# Designing a minibinder against an HxlR-like transcription factor

The target is an HxlR-like transcription factor from Microbacteriaceae.

Target sequence: MKKTLRSDCPIAASLDILGDRWTMLILRDMLLGGKSQFGEFAAAEGVATNILADRLATLVERGIIERVPDEADRRKYHYRVLRPGVELLPVIAELVVWGVKNTDVPPSAEFESMLNSDTRAAFVGERTKQLLAQI

Starting binder sequence: SELREVAEEVHEKMKEEIAKHGGEMSKKTGLKIMKEIAEEMQKKAPKIEIEFKIVKVDGKLIFIFNLEIDGQFILFLLVAKEKPDDN

Predicted structure:
């Protein structure tokens, strides 16, 4: 991530963090799937390990996630979403809605929950509680 | 993955039950159906934890399922109109 300011626009500032496909897929995996380990992130997408490592490092630097030692296996570690990361859940949900409407991707059960405004709000609420309880 | 396959099966089963009831369901009937689906799936996938509940919102029932194994989870919701209890 650049250290220099380009614009005071909050959209532009957000894209400095989120404006990368791998970053958004990592966040999908954490926020929607509960994935926490390096080898679990974007596995179906074929991301190169150096790219994945770089994106995770950026998310840690920006305070979106943290890297923690695994309590059960000290030689392993996992990543945990912090509150600023949990706050991206409504953004991810709206991205799902837009993607289903404007592309040919069929929704799975989880994504179908986001298409109705009532179930989308309930989904975000329930998942937010679940994720915050793990911090 | 097994978690995703089980979640899709639970979702399809509940969706079918909602359709059988014309998109309307009492809370009592909904809870009974969710319990039956969860118990059936628990036999097939004993390592997957299945939690469920119903929330009422503006004359609707929101059916909530959370499936979890080894810290990974899938959450999905379905909606039906609320019907008075059959009591």
């Amino acid at each position: 991530m650049k250290k220099t300011l380009r614009s005071d626009c909050p959209i532009a500032a957000s894209l400095d963090i989120l404006g990368d496909r791998w970053t958004m897929l990592i966040l999908r995996d954490m926020l929607l799937g509960g994935k926490s380990q390096f080898g679990e992130f974007a596995a179906a997408e074929g991301v190169a390990t150096n790219i994945l490592a770089d994106r995770l490092a950026t998310l840690v630097e920006r305070g979106i996630i943290e890297r923690v030692p695994d309590e059960a296996d000290r030689r392993k570690y996992h990543y945990r979403v912090l509150r600023p990361g949990v706050e991206l859940l409504p953004v991810i949900a709206e991205l799902v809605v837009w993607g289903v409407k404007n592309t040919d991707v069929p929704p799975s059960a989880e994504f179908e929950s986001m298409l109705n405004s009532d179930t989308r709000a309930a989904f975000v609420g329930e998942r937010t509680k679940q994720l915050l309880a793990q911090i | 993955s097994e978690l995703r396959e089980v979640a899709e099966e639970v979702h399809e089963k509940m969706k079918e039950e909602i359709a059988k009831h014309g998109g309307e369901m009492s809370k009592k009937t909904g809870l009974k159906i969710m319990k039956e689906i969860a118990e059936e799936m628990q036999k097939k996938a004993p390592k997957i934890e299945i939690e469920f509940k119903i929330v009422k919102v503006d004359g609707k029932l929101i059916f909530i399922f959370n499936l979890e194994i080894d810290g990974q989870f899938i959450l999905f919701l379905l909606v039906a109109k609320e019907k008075p209890d059959d009591n």

All structures and effects on binding described here are computed rather than measured, and they may be mistaken.

## Polar contacts around the binder's sheet

The first candidate is Lys53Asn + Gln72His. Lys53, on the binder's first strand, forms a salt bridge with target Glu126. Gln72, on the third strand, lies against target Lys35 and hydrogen-bonds to Glu40. The edits are predicted to be tolerated but bring no gain, so the starting design stays. His72 preserves the hydrogen bond, while Asn53 has no lasting contact, which suggests that the salt bridge is not essential.

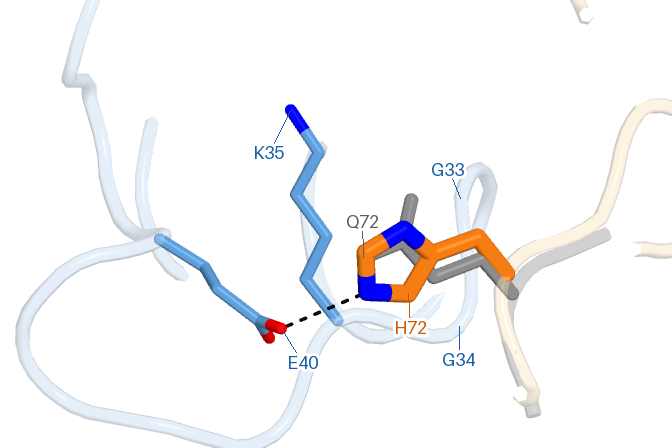
Gln72His, with the old side chain in gray, the new one in orange, and target Gly33, Gly34, Lys35 and Glu40 in blue. Dashes in these pictures mark polar contacts in a single prediction; a bond that most other predictions lack is treated as absent in the text.

In Lys15Met + Glu68Lys + Gly71Arg, the first edit replaces a lysine on the binder's first helix that pairs with target Glu112. Glu68, on the second strand, has no steady partner, and Gly71, in a loop, grazes target Gly34. The modelled interaction is about the same, and the edits are dropped. Met15 loses contact and Lys68 only brushes target Gln130, but Arg71 forms a salt bridge with target Asp70 and rests on target His78. One charge pair may be making up for another.

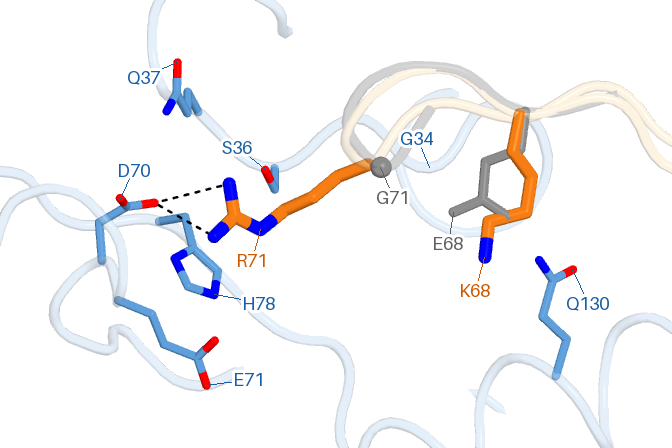
Gly71Arg and Glu68Lys, shown with target Gly34, Asp70, His78 and Gln130.

## The third strand and the surface around target Arg127

Leu75Met changes a third-strand residue that sits against target Phe123 and Arg127. The modelled interaction gets stronger, making this the best design so far. Met75 keeps both partners and also reaches target Glu126, probably because an unbranched, flexible side chain follows the target helix more closely. Elsewhere, binder Lys53 settles against Glu126, near the like charge of target Lys129, and binder Val79 loses contact with target Thr119.

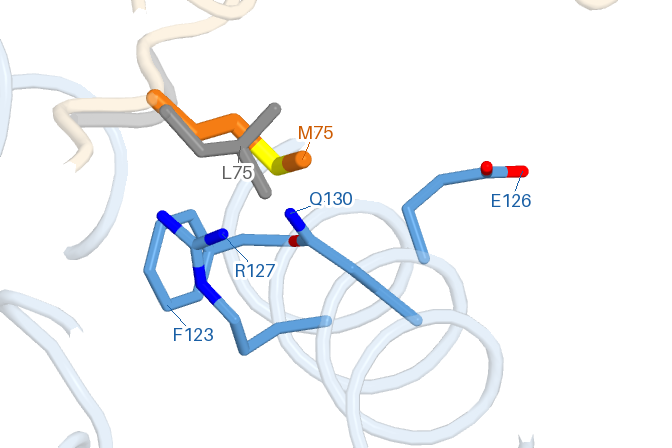
Leu75Met beside target Phe123, Glu126, Arg127 and Gln130.

The next candidate is His11Met + Gln72Asn + Phe73Leu. His11, on the first helix, touches target Ala109, and Gln72 now only skims target Gly33, Lys35 and Glu40. Phe73 lies among target Leu32, Gly33, Gly34, Arg127 and Gln130, its backbone hydrogen-bonded to that of Gly33. The combination is computed to be unfavorable and is discarded. Met11 and Asn72 behave much like their predecessors, but Leu73 retains only the backbone bond and Arg127, and binder Glu8 lets go of Ala109. These losses may outweigh new links from binder Arg4 and Asn66 to target Glu110 and Gln130, respectively.

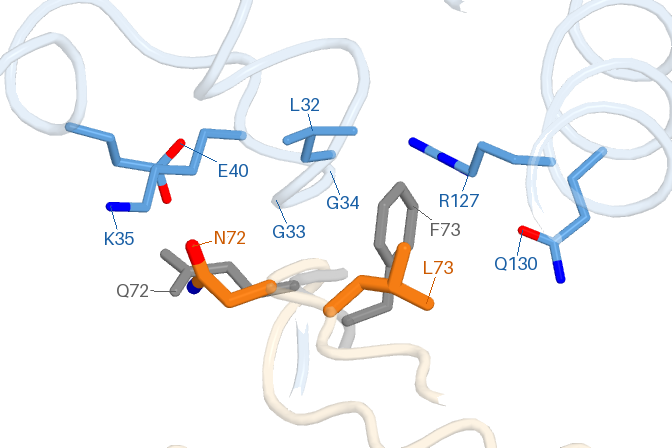
Phe73Leu and Gln72Asn with target Leu32 through Lys35, Glu40, Arg127 and Gln130.

Val55Gln + Phe73Trp enlarges the ring between target Gly33 and Arg127 and replaces a first-strand valine that has no regular contact. The pair is predicted to be advantageous, and both edits are carried forward. Gln55 hydrogen-bonds to target Glu126. Trp73 keeps the backbone bond and gives up target Leu32 while extending to Leu131 and Gln134. The added hydrogen bond, the broader ring or both could explain the gain.

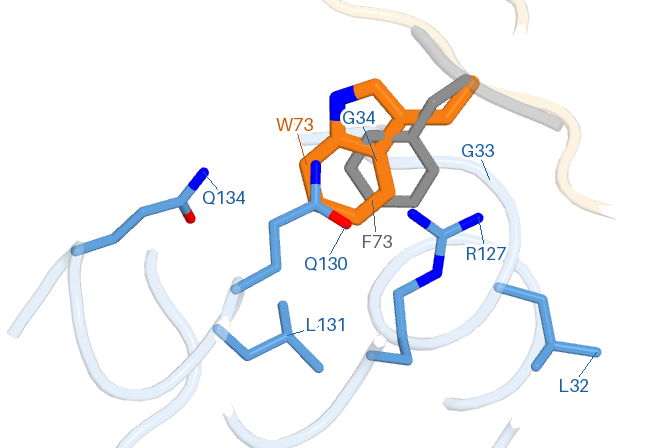
Phe73Trp amid target Gly33, Gly34, Arg127, Gln130, Leu131 and Gln134.

Phe76Leu + Leu77Ala shrinks adjacent third-strand residues. Phe76 touches target Ala109, while Leu77 contacts target Ser113, Thr119, Ala122 and Phe123 and bonds to Ser113 through its backbone. This candidate is computed to be favorable and becomes the best design so far. Leu76 still meets Ala109, and Ala77 keeps the backbone bond and Thr119. Binder Glu8 leaves target Ser108, but binder His11, Ile62 and Ile74 gain contact with target Glu112, Ala122 and Glu110, respectively. Less bulk may let the surrounding surfaces fit together.

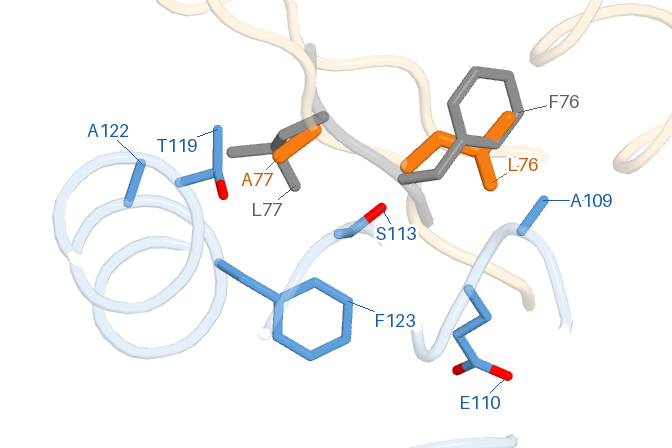
Leu77Ala and Phe76Leu facing target Ala109, Ser113, Thr119, Ala122 and Phe123.

## Along the target's helices, from Ala109 to Gln130

Lys15Glu + Lys53Arg alters the lysines that form salt bridges with target Glu112 and Glu126. The modelled interaction gets weaker, so both lysines stay. Glu15 places a negative charge beside Glu112, and Arg53 keeps its salt bridge but no longer lies closely against Glu126. Repulsion at position 15 is a plausible cause, although the two effects cannot be separated.

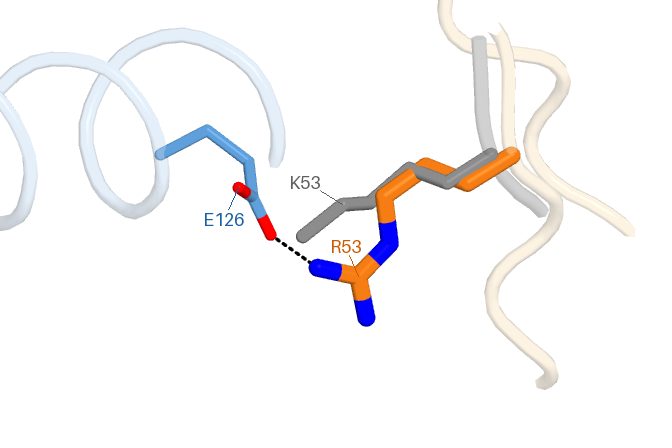
Lys53Arg next to target Glu126.

Leu78Tyr replaces a third-strand residue in only glancing contact with target Thr119. The edit is computed to be neutral and is not adopted. Tyrosine makes equally little contact, although binder Leu76 gains target Glu110. Side chains alternate between the faces of a strand, so position 78 probably points away from the surface that its neighbors 77 and 79 can reach.

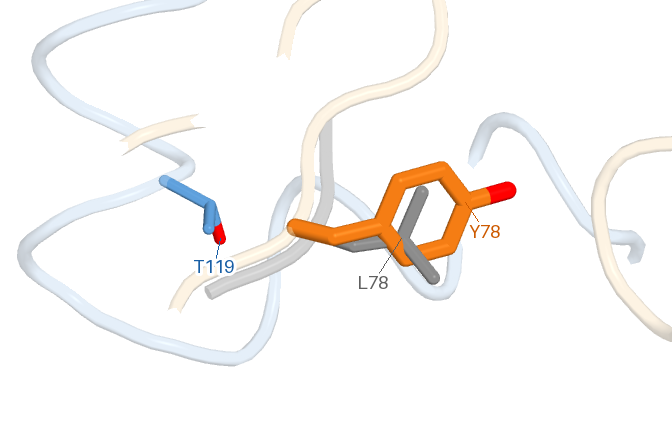
Leu78Tyr near target Thr119.

Glu8Asp + Gln72Glu + Met75Tyr spans helix and sheet. Glu8, on the first helix, rests on target Ala109 and hydrogen-bonds to its backbone. Gln72 touches target Lys35 and bonds to Glu40, and Met75 covers target Phe123, Glu126 and Arg127. Predicted to be severely damaging, the candidate is rejected. The shorter Asp8 hardly reaches Ala109, and Glu72 trades its hydrogen bond for a like charge beside Glu40. Both changes are likely costly. Tyr75 has the same partners as methionine, so the contacts leave its role unclear.

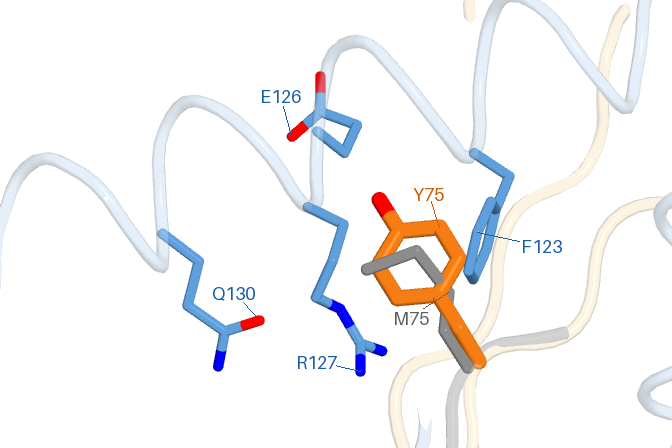
Met75Tyr against target Phe123, Glu126, Arg127 and Gln130.

Glu8His + Met75Gln again changes the glutamate bonded to target Ala109 and the methionine spanning target Phe123, Glu126 and Arg127. The result is computed to be unfavorable, and neither edit is kept. His8 scarcely meets Ala109. Gln75 touches Phe123 and bonds to its backbone but loses Glu126 and Arg127. The new polar contact apparently cannot repay what is lost at the two sites.

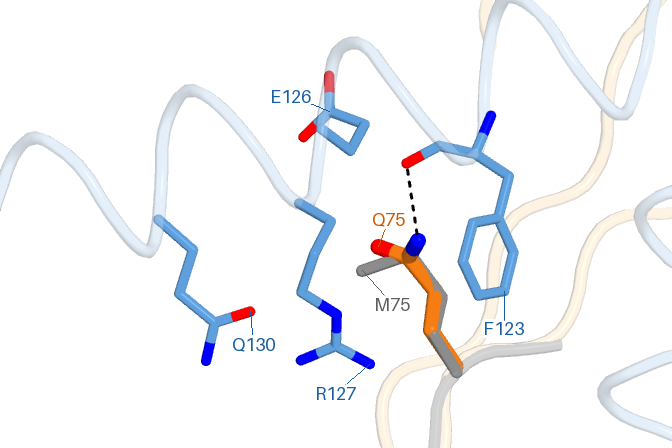
Met75Gln with target Phe123, Glu126, Arg127 and Gln130.

In Ile62Lys + Gln72Pro, the isoleucine is a second-strand residue lying on target Asp118, Thr119 and Ala122, and the glutamine is the partner of target Lys35 and Glu40. The modelled interaction gets much weaker, and the edits are discarded. The binder cannot be placed reliably on the target, so its new contacts are unknown. Burying a charge at position 62 could be responsible, as could distorting the third strand with proline.

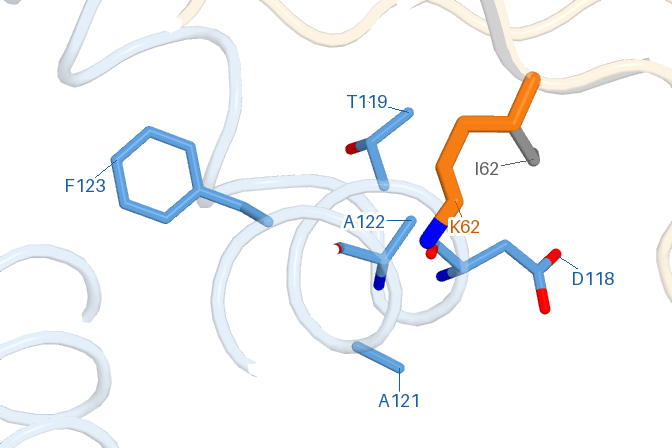
Ile62Lys, overlaid on the earlier design's pose, with target Asp118, Thr119, Ala122 and Phe123.

Gln55Tyr + Trp73Leu + Leu76Gly follows. Gln55 bonds to target Glu126, Trp73 covers target Gly33, Gly34, Arg127 and Leu131, and Leu76 meets target Ala109. This set is computed to be strongly unfavorable and is dropped. Tyr55 still bonds to Glu126, and Leu73 keeps the backbone bond but sheds Gly34 and Leu131. Gly76 leaves Ala109 and merely grazes target Ser113, while binder His11 parts from target Glu112. Lost packing and a more flexible strand probably outweigh the contacts gained elsewhere.

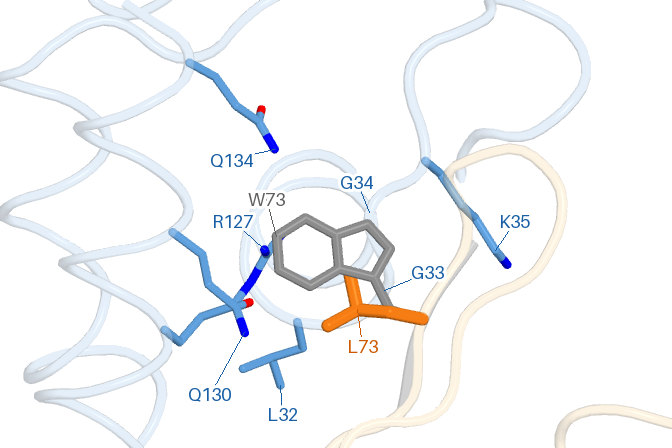
Trp73Leu with target Leu32 through Lys35, Arg127, Gln130 and Gln134.

Ala7Val + Lys60Leu changes a first-helix alanine that brushes target Ala109 and a second-strand lysine paired with target Asp118. The edits are predicted to be damaging and are not retained. Val7 adds no real contact, while Leu60 lies against Asp118 without balancing its charge. Loss of the salt bridge is the likelier explanation.

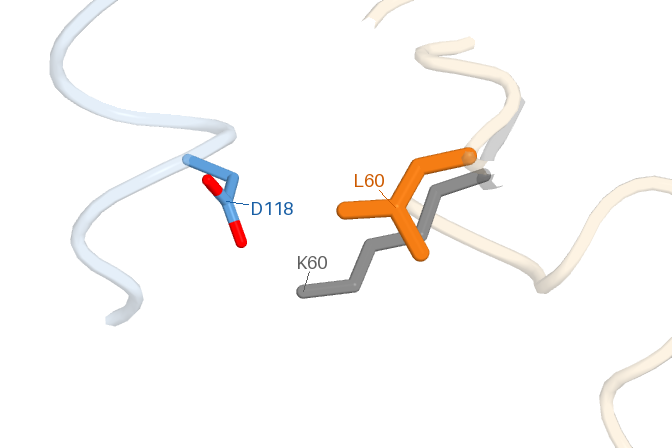
Lys60Leu beside target Asp118.

## The third strand opposite target Ala109, Glu110 and Ser113

Glu8Ala + Ile74Phe replaces the glutamate bonded to target Ala109 and a third-strand isoleucine resting on target Glu110. With these edits the modelled interaction gets weaker, and they are set aside. Phe74 still touches Glu110, and binder Trp73 gains a bond to the backbone of target Leu32, but Ala8 loses the Ala109 hydrogen bond. Every replacement of Glu8 shares that loss, which suggests that the bond matters, though each comes with other edits.

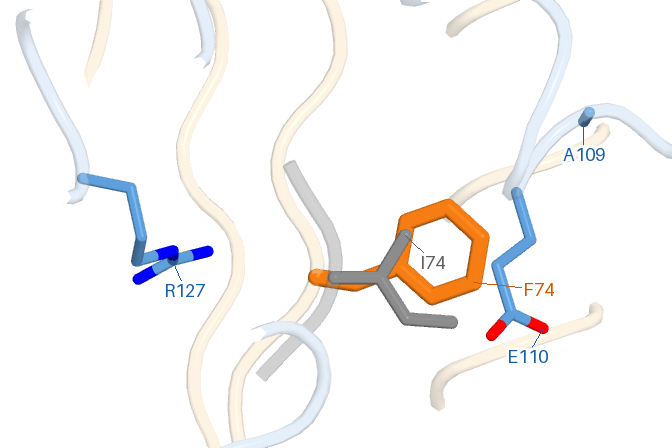
Ile74Phe near target Ala109, Glu110 and Arg127.

Leu76Arg puts a long, charged side chain in place of the leucine on target Ala109. It is predicted to be highly damaging, so leucine stays. Arg76 bonds to the Ala109 backbone and lies against target Glu110, but binder Glu8 and Ile74 lose those very contacts, and binder Glu12 ends up near the like charge of target Glu112. Arginine seems to make its contacts at its neighbors' expense.

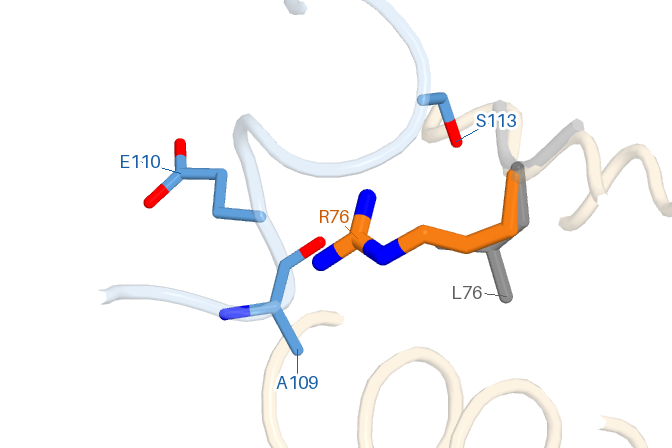
Leu76Arg facing target Ala109, Glu110 and Ser113.

Leu76Phe restores the starting residue at the same contact with target Ala109. The reversal is computed to be unfavorable and is not kept. Phe76 still touches Ala109, and binder Glu8 regains target Ser108, but binder His11 and Ile74 lose target Glu112 and Glu110. This lone edit shows that leucine is preferred when position 77 is alanine, perhaps because the ring holds neighboring residues away from the target.

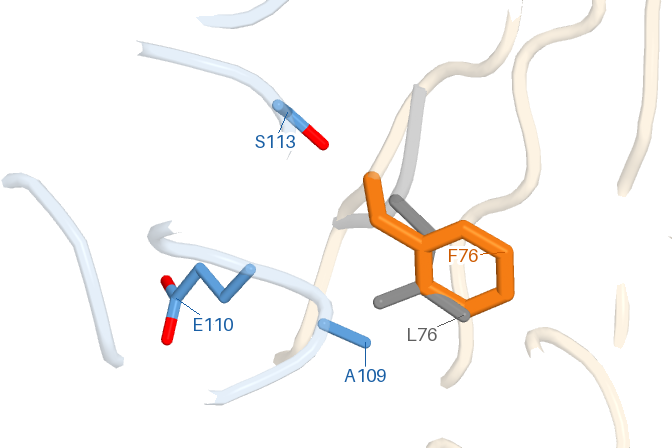
Leu76Phe with target Ala109, Glu110 and Ser113.

Ala7Leu + Asn66Tyr + Ala77Leu adds bulk at each site. Ala7 skims target Ala109, Asn66 on the second strand bonds to target Arg127, and Ala77 touches target Thr119 and bonds to Ser113. The modelled interaction gets weaker, leaving the best design so far unchanged. Leu7 reaches target Ala109 and Glu110, Tyr66 bonds to target Glu126, and Leu77 recovers its original contacts. However, binder Trp73 loses its backbone bond to target Gly33, and binder Ile62 and Gln72 lose target Ala122 and Lys35. Local gains may be disturbing the wider fit.

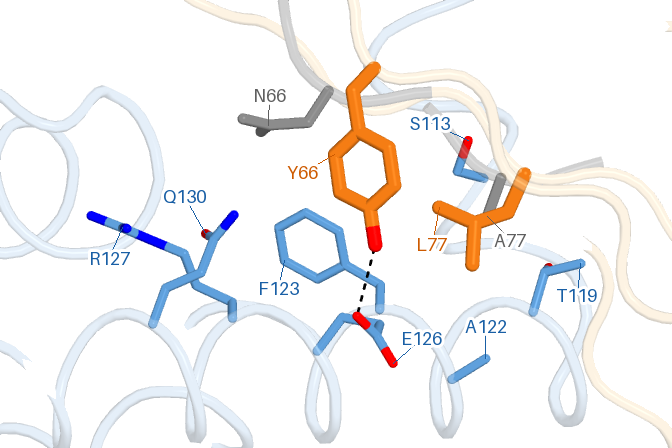
Ala77Leu and Asn66Tyr along target Ser113, Thr119, Ala122, Phe123, Glu126 and Arg127.

Leu76Phe + Ala77Pro changes the leucine on target Ala109 and the alanine whose backbone bonds to target Ser113. The pair is computed to be very unfavorable and is rejected. Phe76 keeps Ala109, and Pro77 touches target Ser113, Thr119, Ala122 and Phe123, but the backbone bond disappears and binder Ile62 loses its packing. Since Leu76Phe alone costs less, proline probably adds harm of its own: it has no amide hydrogen to donate and fits poorly in a strand.

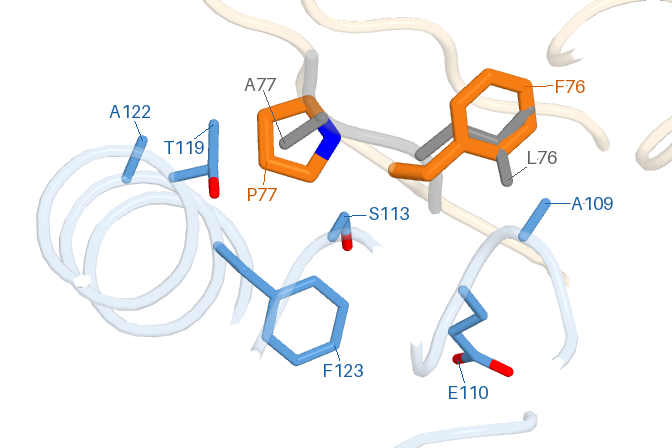
Ala77Pro and Leu76Phe opposite target Ala109, Ser113, Thr119, Ala122 and Phe123.

## The edge at target Gly33 and the binder's helices

In His11Met + Ile33Val + Trp73Met, His11 touches target Ala109 and Glu112, and Ile33, on the binder's second helix, has no steady target contact. Trp73 covers target Gly33, Gly34, Arg127 and Leu131. The candidate is predicted to be advantageous, and all its edits are kept. Met11 retains only Ala109, Val33 remains out of contact, and Met73 keeps Gly33, Arg127 and the backbone bond. Binder Lys60 now lies against target Asp118, and binder Asn66 bonds to target Gln130. The overall fit may improve, but the edited residues' own contacts do not explain the gain, and no single edit can be credited.

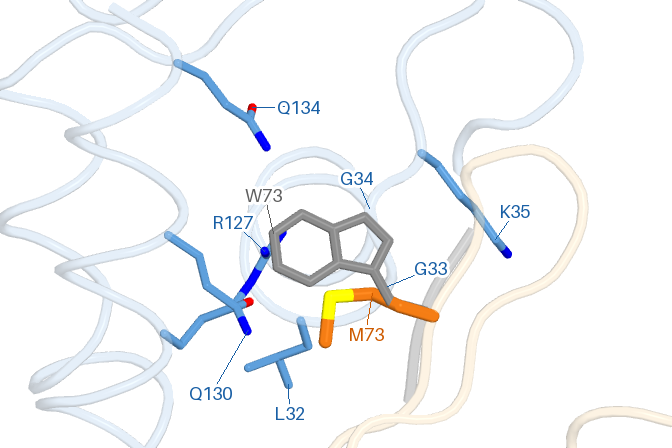
Trp73Met with target Gly33, Gly34, Arg127, Gln130 and Gln134.

## The whole interface

The best design overall carries His11Met + Ile33Val + Val55Gln + Phe73Met + Leu75Met + Phe76Leu + Leu77Ala. Its modelled interaction is much stronger than that of the starting design, and its interface is predicted with confidence.

Final binder sequence: SELREVAEEVMEKMKEEIAKHGGEMSKKTGLKVMKEIAEEMQKKAPKIEIEFKIQKVDGKLIFIFNLEIDGQMIMLALVAKEKPDDN

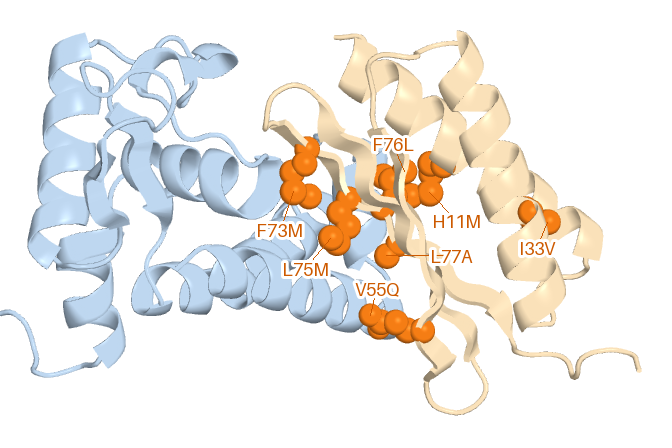
The final complex, with the target in pale blue, the binder in pale orange and the side chains that differ from the start as orange spheres.

The predictions favor an interface carried by the binder's third strand, with backbone hydrogen bonds from position 73 to target Gly33 and from position 77 to target Ser113. Between these, the clearest preferences are for nonpolar side chains of moderate size: methionine at 75, across target Phe123, Glu126 and Arg127, and leucine at 76, on target Ala109. Single edits support both. Alanine at 77 and methionine or tryptophan at 73 are supported only in combination, while leucine at 73 appears only in unfavorable candidates.

Around the strand, the favored designs keep nonpolar Ile62 near target Asp118 and Ala122, and Glu8, which is long enough to bond to the backbone of target Ala109. They meet the target's acidic residues with positive or neutral polar groups: binder Lys15 at target Glu112, Lys60 at Asp118, Gln55 and Lys53 at Glu126, and Gln72 at Glu40. The salt bridges from positions 15 and 53 appear replaceable in some combinations.

The predictions argue against arginine or phenylalanine at binder position 76 and proline at 77. With less certainty, they also discourage glycine at 76, proline at 72, a charge at 62, removal of Glu8 or Lys60, and acidic side chains facing target Glu40 or Glu112. Above all, they favor side chains that fit their own site while leaving their neighbors' contacts intact.